# Fitting a nanobody to a Wolbachia J domain-containing protein

The surface this nanobody covers is mostly helical, with aromatic and aliphatic side chains set among charged ones, chiefly acids. It belongs to a J domain-containing protein from an unclassified Wolbachia.

Target sequence: MTKNHYDLLNVKQNATLSEIEEAYEKLYKKYEDYASLKGESELMKRCDEWLSIENAYKKIKHEKEQAIARAVSITGKMLSDLKTKDVQD

Starting nanobody: QVQLVESGGGLVQAGGSLRLSCAVSGRTSDNSYIGWFRQAPGKEREFVATIVGISGLRLYADSVKGRFTISRDTAKNMVFLQMNSLKIEDTALYYCAVRQVEFPGSTLTSNGYTYWGQGTQVTVSS

In silico complex, binder last:
């Protein structure tokens, strides 16, 4: 579910791409610092958890980038339509 | 179907260095991690080092931290373990393994399975 992916990154569903990137980097640094972990089972669990977070990040980033791409396309069409109207004067 | 082939093991004096290589054939998913494990005679297999996911997050067992470095060449589908300052207790059969995971639904619970290589022997003498 999309909301579960946002929960995994500790961000709101309306988070901006910049906020998503900041949250991801914060989690990366947390998971990179495993010096306090004890035992192999904790390490393996951490790796599985990181993959879950990375997968959530990838899906959210894709959704946000798609939304940006659609907005850019709409703006480009609007500008193209204005140029066509100017030529047809 | 994933196959792993380790190489680079051998006999080395304490304080010396070795570089292990793992060639991975077949397709792995983005939701995977690949790592090195080792097993000494009469002991349980233990985790050594791993590189996780697309980000390449690297984790090491405490016993090897600062001495071993895991790296990868994604284009060649290879993973390496640079082992420096080797100690007698590093003597073991070293396995490369890849774990692929899938996430049913939107939970932290994972399903997956692990492919193992046949191992390469590292023997450290005094």
């Amino acid at each position: 579910m999309t909301k579960n992916h946002y929960d995994l990154l500790n961000v709101k569903q309306n988070a901006t791409l910049s906020e998503i990137e900041e949250a991801y980097e914060k989690l990366y640094k947390k998971y990179e610092d495993y010096a306090s972990l004890k035992g192999e089972s904790e390490l393996m669990k951490r790796c599985d958890e990181w993959l879950s977070i990375e997968n959530a990040y990838k899906k959210i980033k894709h959704e946000k980038e798609q939304a940006i791409a659609r907005a850019v396309s709409i703006t480009g069409k609007m500008l193209s339509d204005l140029k066509t109207k100017d030529v047809q004067d | 179907q994933v196959q792993l082939v380790e190489s680079g093991g051998g006999l080395v004096q304490a304080g010396g260095s070795l570089r292990l290589s793992c060639a991975v054939s077949g397709r792995t998913s983005d939701n995977s991690y690949i790592g090195w494990f080792r097993q000494a005679p009469g002991k349980e297999r233990e985790f050594v080092a791993t590189i996780v996911g697309i980000s390449g997050l690297r984790l090491y067992a405490d016993s090897v931290k600062g001495r071993f470095t895991i790296s990868r060449d994604t284009a060649k589908n290879m993973v390496f373990l640079q082992m420096n300052s080797l100690k007698i207790e590093d003597t073991a059969l070293y396995y490369c393994a890849v774990r692929q995971v899938e996430f049913p639904g939107s939970t932290l619970t994972s399903n997956g399975y692990t492919y193992w290589g046949q191992g390469t022997q590292v023997t450290v003498s005094s």

Numbering runs sequentially along each chain, and residues belong to the binder unless marked as the target's. At the start, the binding loops CDR1, CDR2 and CDR3 gather around target Cys47, Asp48, Trp50 and Leu51. Each design is built from and compared with the incumbent, the best so far. All structures and binding effects here are computed estimates that experiments have yet to test.

## Leucine in place of Ser32, glycine in place of Ser106

Q: Does this design hold the target as well as the starting nanobody?

A: Yes, about as well, by prediction, so the start remains the incumbent. Either residue at CDR1 position 32 only grazes target Leu51. In CDR3, Ser106 rests against target Met1, whereas glycine merely brushes target His5. New contacts elsewhere bring no clear benefit.

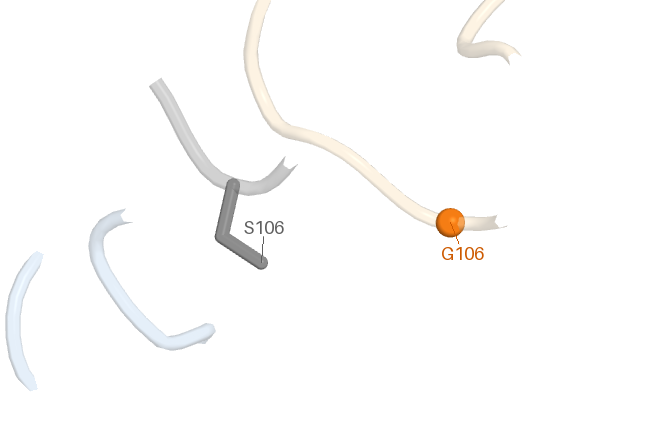
Glycine in place of Ser106, with the old binder laid onto the new pose: old is gray, new is orange, and target residues, otherwise blue, are too distant to draw. Only one of the repeated predictions is pictured each time, with dashes for its possible hydrogen bonds; some don't hold up in repeat predictions, and the text doesn't count them.

## Histidine in place of Tyr33, glutamate in place of Leu59

Q: Is this pair positive, negative or null for affinity?

A: Strongly negative, by prediction. Tyr33 in CDR1 lies against target Cys47 and Leu51 and hydrogen-bonds to target Asp48, while Leu59 in CDR2 only skims the surface. The variant has no reliable pose to inspect. Histidine may be too short, or glutamate may bring an unwelcome charge to an acidic face.

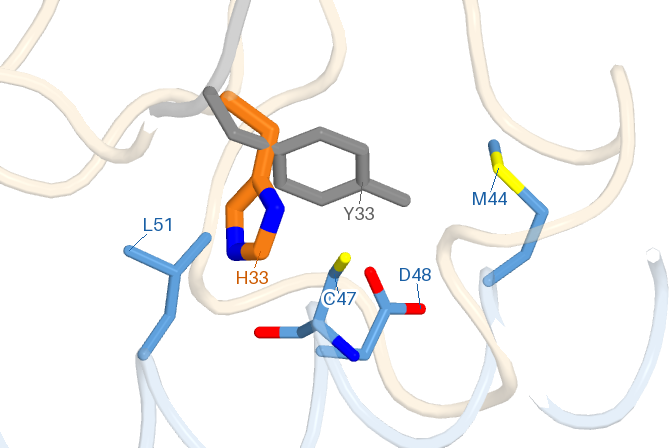
Histidine in place of Tyr33, laid onto the earlier pose beside target Met44, Cys47, Asp48 and Leu51.

## Glutamine in place of Leu57, proline in place of Ser106

Q: Could these changes cost the binder some grip?

A: Yes, the predicted grip loosens greatly. Leu57 in CDR2 nestles among target Tyr28, Tyr31, Glu32 and Trp50, a largely aromatic patch that probably suits leucine better than a polar amide. Proline could also distort CDR3. With no dependable pose, neither explanation is settled.

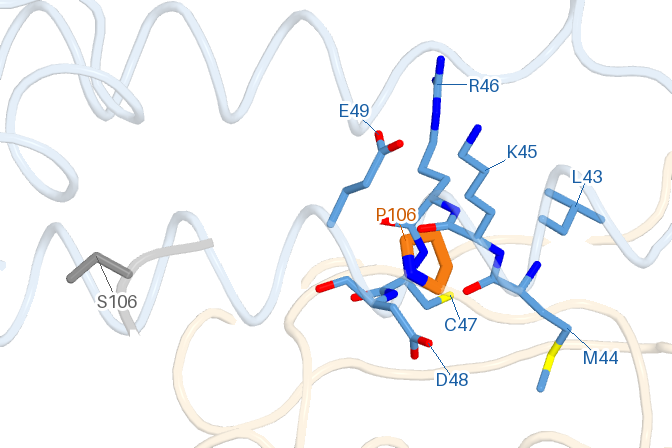
Proline in place of Ser106, laid onto the earlier pose, with target Leu43 through Glu49.

## Arginine in place of Ser55, tyrosine in place of Gly105

Q: Does this design bind more firmly than the incumbent?

A: Yes, it is predicted to, and it becomes the incumbent. Ser55 in CDR2 touches target Tyr28 and hydrogen-bonds to target Trp50 and Glu54. Arginine keeps the backbone bond to target Glu54, stretches along target Tyr24, Tyr28 and Trp50, and forms a salt bridge with target Glu25. A long chain with a positive tip suits rings bordered by an acid. Tyr105 in CDR3 finds no steady partner, so arginine is the likelier contributor, though it is not tested alone. Elsewhere, Asn31 gains a hydrogen bond to target Asn55, and Asp30 loses its bridge to target Lys58.

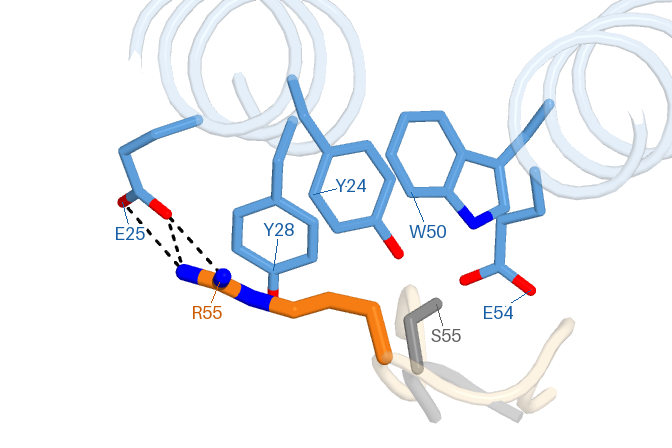
Arginine in place of Ser55, with target Tyr24, Glu25, Tyr28, Trp50 and Glu54.

## Tyrosine in place of Asn31, valine in place of Phe103

Q: Does the binder still hold on as well as before?

A: Yes, about as well in the model, and the incumbent stays. Tyr31 in CDR1 keeps the hydrogen bond to target Asn55 and adds packing there. In CDR3, valine loses the contacts Phe103 makes with target Leu51 and Ser52. Gain and loss may cancel, or both may matter little.

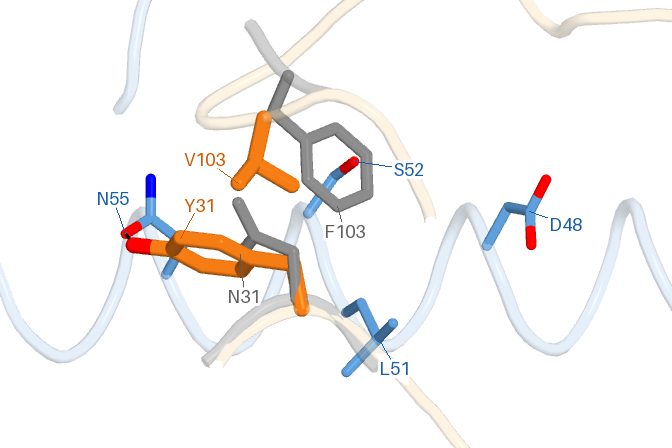
Tyrosine in place of Asn31 and valine in place of Phe103, with target Leu51, Ser52 and Asn55.

## Threonine in place of Tyr33, methionine in place of Val52

Q: How does this pair rate for affinity?

A: Strongly negative, as computed. Threonine loses the hydrogen bond to target Asp48 and hardly reaches target Leu51. Val52 in CDR2 fits against target Cys47, Trp50 and Leu51, but methionine retains only the cysteine, and the pose shifts. Shrinking one central side chain while lengthening another plausibly spoils the fit.

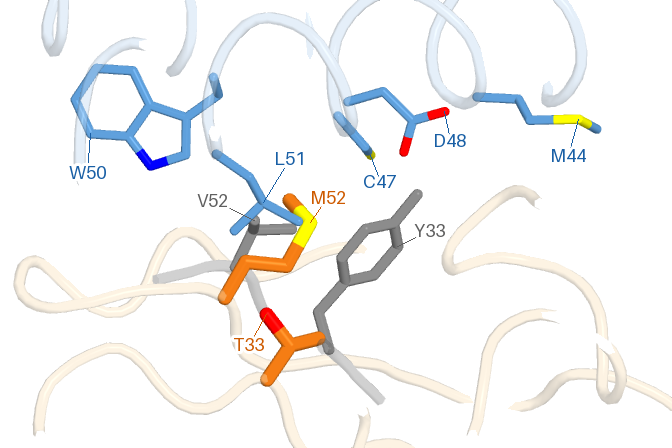
Threonine in place of Tyr33 and methionine in place of Val52, with target Cys47, Asp48, Trp50 and Leu51.

## Alanine in place of Val52, proline in place of Ile54

Q: Could these CDR2 changes loosen the grip?

A: No, the modelled grip is about the same, and the incumbent stays. Alanine makes only glancing contact where valine packs. Proline leans on target Glu54, giving up isoleucine's backbone bond to it and packing with target Lys58, while Asp30 regains its bridge to that lysine. A smaller residue at 52 seems tolerable in this pairing.

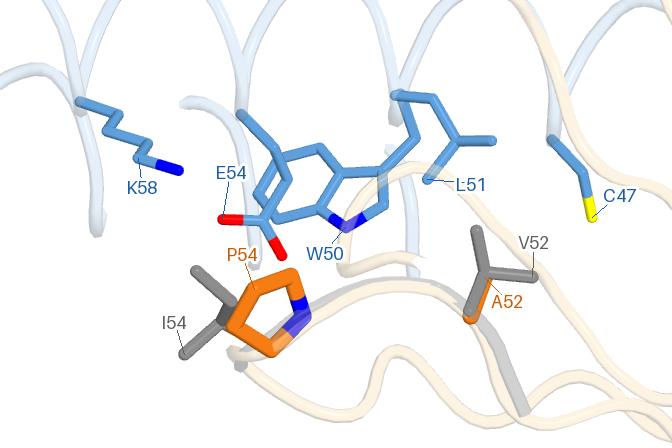
Alanine in place of Val52 and proline in place of Ile54, with target Cys47, Trp50, Glu54 and Lys58.

## Phenylalanine in place of Gly53, tryptophan in place of Tyr113

Q: Do these larger rings leave the target bound more firmly?

A: No, less firmly, by prediction. Gly53 in CDR2 sits near target Leu51 and Glu54, and phenylalanine finds no lasting contact. Tryptophan in CDR3 meets target Met44 as tyrosine does. The contacts leave the loss unexplained, though CDR2 may need glycine's flexibility.

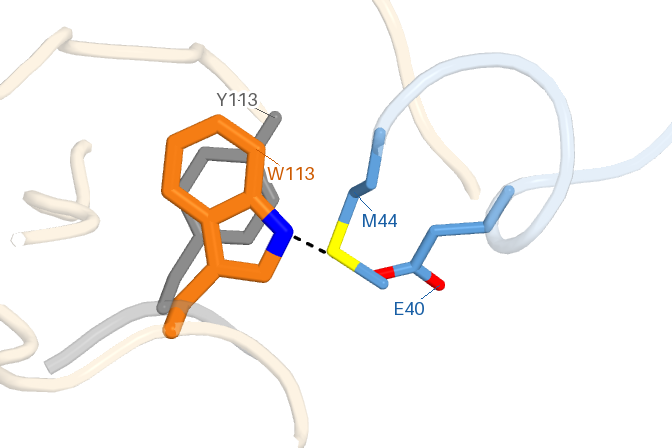
Tryptophan in place of Tyr113, with target Glu40 and Met44.

## Methionine in place of Tyr33, serine in place of Phe103

Q: Does this variant hold on as well as the incumbent?

A: No, its computed hold is far weaker. Methionine touches target Leu51 but lacks the hydroxyl that bonds to target Asp48, and serine abandons Phe103's packing. The pose shifts, and Arg99 loses its salt bridge to that same aspartate. Removing two rings from target Leu51 may unseat the binder.

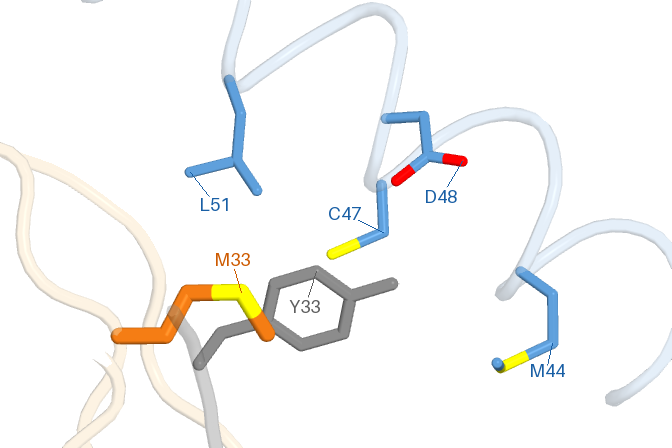
Methionine in place of Tyr33, with target Met44, Cys47, Asp48 and Leu51.

## Glycine in place of Ser32, lysine in place of Arg99

Q: Is the effect on affinity positive, negative or null?

A: Negative, the model suggests. Arg99 in CDR3 lies against target Met44 and pairs with target Asp48, whereas lysine scarcely reaches either. Charge alone may not replace arginine's longer, flat-tipped side chain. Position 32 still grazes target Leu51, although glycine could also slacken CDR1.

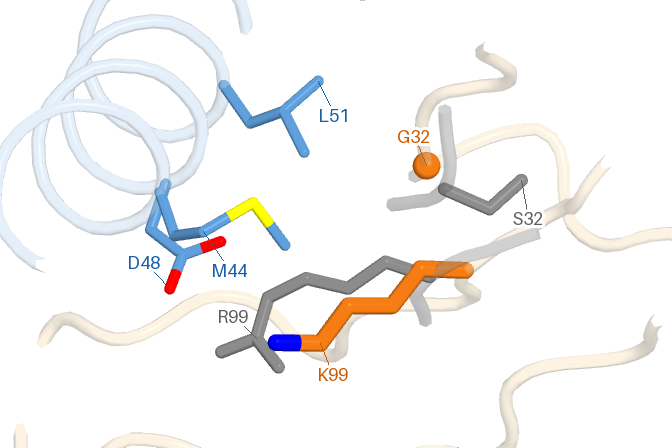
Glycine in place of Ser32 and lysine in place of Arg99, with target Met44, Asp48 and Leu51.

## Leucine in place of Thr28, glutamate in place of Ile54

Q: Could this pair cost the binder some of its grip?

A: No, the predicted grip tightens, and this design becomes the incumbent. Isoleucine simply rests against target Lys58, whereas glutamate forms a salt bridge with it and keeps the backbone bond to target Glu54. Position 28 in CDR1 has no steady contact before or after, so the charge pairing is the probable, though unproven, source of the gain.

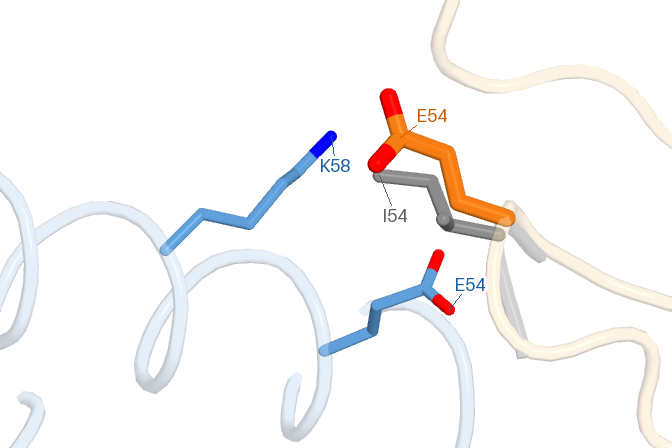
Glutamate in place of Ile54, with target Glu54 and Lys58.

## Threonine in place of Ser32, methionine in place of Leu57

Q: Is the target held as well as before?

A: No, less well, by prediction. Methionine meets target Tyr28, Tyr31, Glu32 and Trp50 just as leucine does, and position 32 stays marginal. However, Arg55 loses its packing with target Trp50, and hydrogen bonds to target Ser36 and Asn55 disappear. Branched leucine may support its neighbours better.

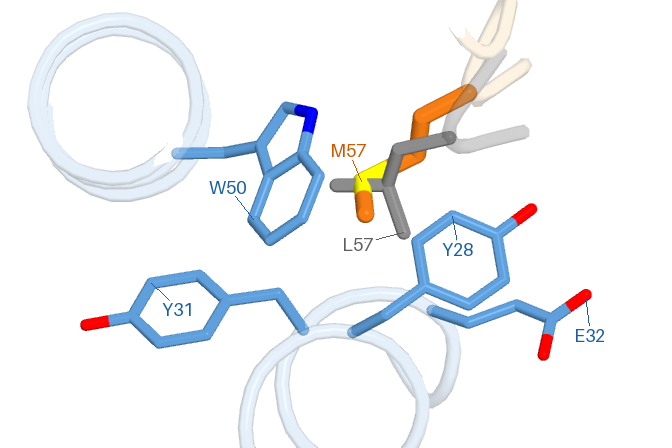
Methionine in place of Leu57, with target Tyr28, Tyr31, Glu32 and Trp50.

## Methionine in place of Tyr33, histidine in place of Tyr105

Q: How do these changes rate for affinity?

A: Negative, as modelled. Methionine reaches target Met44 and Cys47 but forfeits Tyr33's hydrogen bonds to target Asp48 and the target Met44 backbone. Tyr105 rests on target Asp48 in this incumbent, and histidine does not. Either loss around that aspartate could account for the decline.

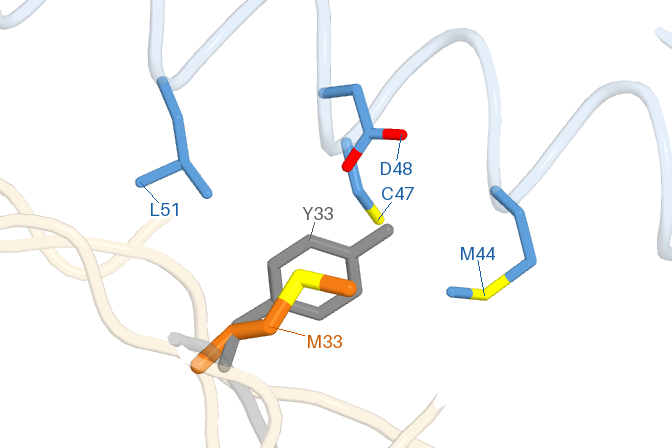
Methionine in place of Tyr33, beside target Met44, Cys47, Asp48 and Leu51.

## Phenylalanine in place of Tyr105, leucine in place of Tyr113

Q: Might these CDR3 changes weaken the grip?

A: Yes, the computed grip loosens. Residue 105 trades target Asp48 for target His5 and Lys59, and leucine loses Tyr113's contact with target Met44. New contacts from Leu108 and Ser110 apparently fail to compensate, perhaps because a ring covers the methionine better.

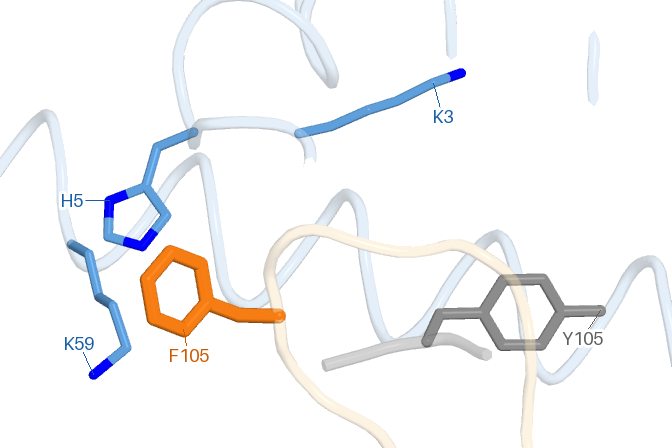
Phenylalanine in place of Tyr105, with the old binder laid onto the new pose near target Lys3, His5 and Lys59.

## Glutamate in place of Tyr105, valine in place of Gly112

Q: Is the target now bound more firmly?

A: No, less firmly in the model. Glutamate loses tyrosine's contact with target Asp48, plausibly through repulsion between acids. Valine, like glycine, only skims the target, but neighbouring Tyr113 comes away from target Met44.

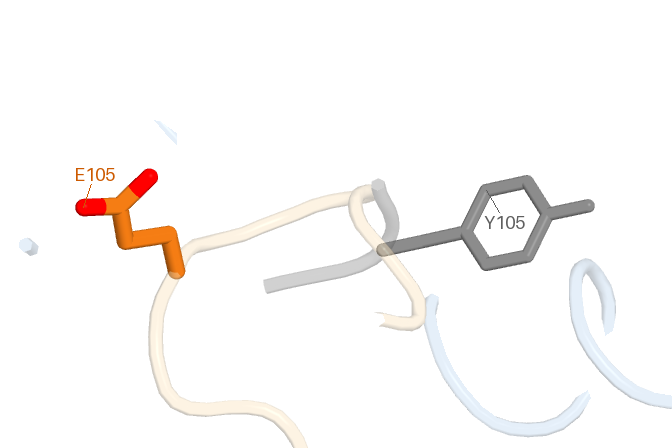
Glutamate in place of Tyr105, with the old binder laid onto the new pose and no target residue near enough to draw.

## Leucine in place of Gly53, tryptophan in place of Arg55

Q: Does this design keep the incumbent's hold?

A: No, its predicted hold is far weaker, and no trustworthy pose emerges. Tryptophan cannot reproduce arginine's salt bridge to target Glu25, and leucine may crowd the spot where glycine approaches target Leu51 and Glu54. Either could disrupt CDR2.

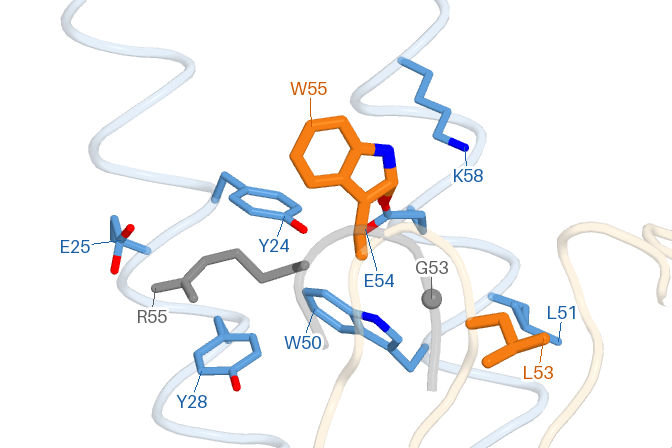
Leucine in place of Gly53 and tryptophan in place of Arg55, with target Glu25, Tyr28, Trp50, Leu51 and Glu54.

## Lysine in place of Arg55, tyrosine in place of Gly56

Q: Is this pair positive, negative or null for affinity?

A: Negative, by prediction. Lysine keeps all of arginine's partners, including target Glu25, and Tyr56 adds a backbone hydrogen bond to target Tyr28, which glycine only brushes. Asn31 loses its bond to target Asn55, but otherwise the contacts offer little explanation.

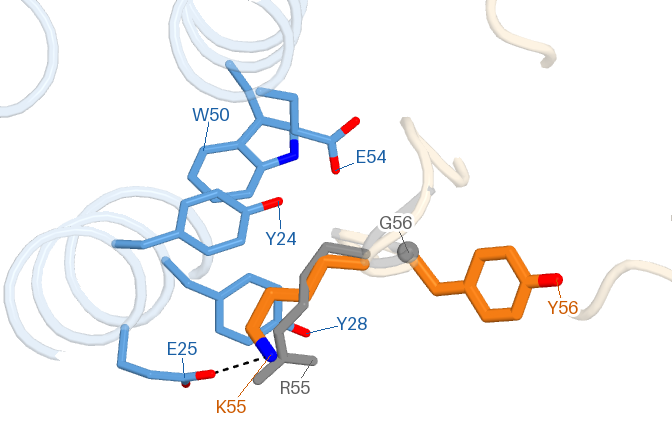
Lysine in place of Arg55 and tyrosine in place of Gly56, with target Tyr24, Glu25, Tyr28 and Trp50.

## Threonine in place of Asp30, tryptophan in place of Val52

Q: Could the binder lose grip here?

A: Yes, the modelled grip loosens greatly, leaving no convincing pose. Asp30 in CDR1 hardly meets the target, whereas Val52 sits centrally against target Cys47, Trp50 and Leu51. Tryptophan is probably too large for that space.

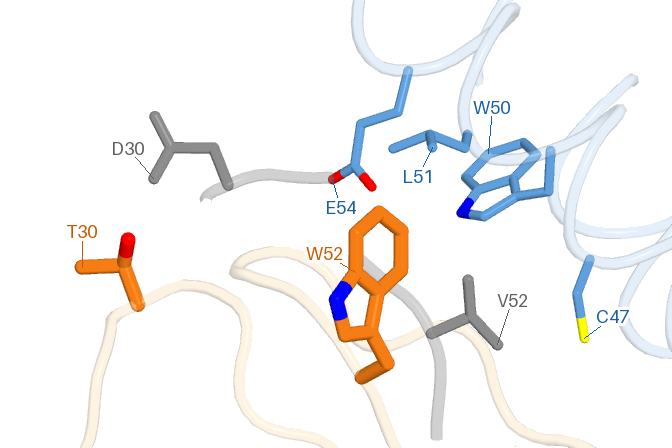
Threonine in place of Asp30 and tryptophan in place of Val52, with target Cys47, Trp50 and Leu51.

## Isoleucine in place of Val52, lysine in place of Arg58

Q: Do these changes leave the target bound more firmly?

A: No, less firmly, as computed. Isoleucine keeps valine's partners, and neither residue at CDR2 position 58 engages the target. Tyr105 slips off target Asp48. The contacts give no clear cause, though even one extra carbon may crowd position 52.

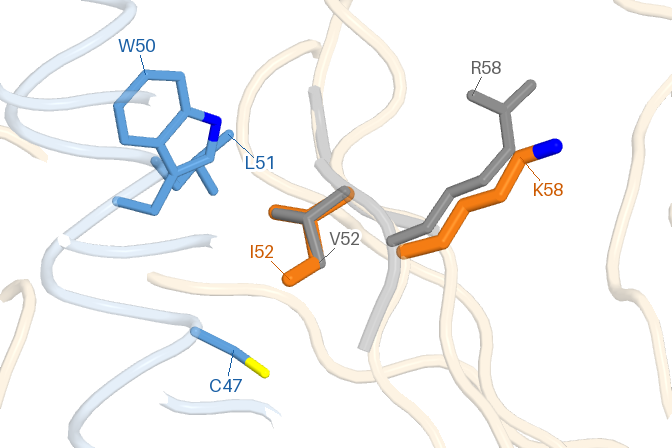
Isoleucine in place of Val52 and lysine in place of Arg58, with target Cys47, Trp50 and Leu51.

## The resulting design

The best design carries leucine in place of Thr28, glutamate in place of Ile54, arginine in place of Ser55 and tyrosine in place of Gly105. It is predicted to bind far better than the start, with moderate confidence in the modelled interface.

Final sequence: QVQLVESGGGLVQAGGSLRLSCAVSGRLSDNSYIGWFRQAPGKEREFVATIVGERGLRLYADSVKGRFTISRDTAKNMVFLQMNSLKIEDTALYYCAVRQVEFPYSTLTSNGYTYWGQGTQVTVSS

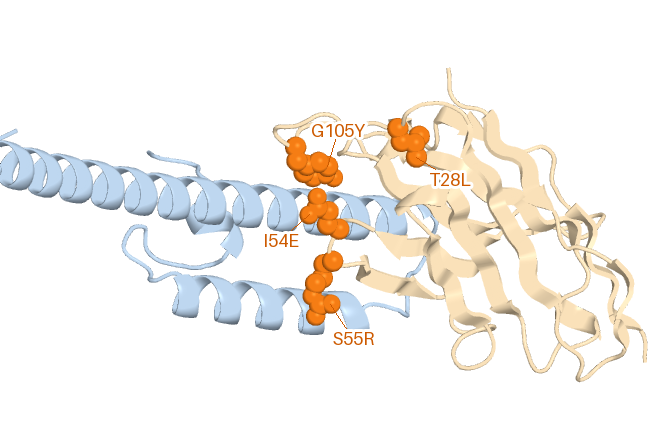
The whole final complex, with the target pale blue, the binder pale orange and the changed side chains as orange spheres.

## What this target wants

Because the changes come in pairs, preferences at single positions are inferences. At the centre, the predictions favor Tyr33, whose ring covers target Cys47 and Leu51 while it hydrogen-bonds to target Asp48, and Arg99, which pairs with that same acid. They favor a small nonpolar side chain at 52, leucine at 57 against the aromatic patch, and tyrosines at 105 and 113 beside target Asp48 and Met44. Around this core they favor complementary charges: arginine at 55, reaching across the rings to target Glu25, and glutamate at 54, facing target Lys58.

The predictions argue against added bulk at 52 or 53, a polar residue at 57, and replacing Tyr33. Even conservative changes, such as lysine for arginine or methionine for leucine, call for caution, since a design can keep the same partners and still lose predicted affinity.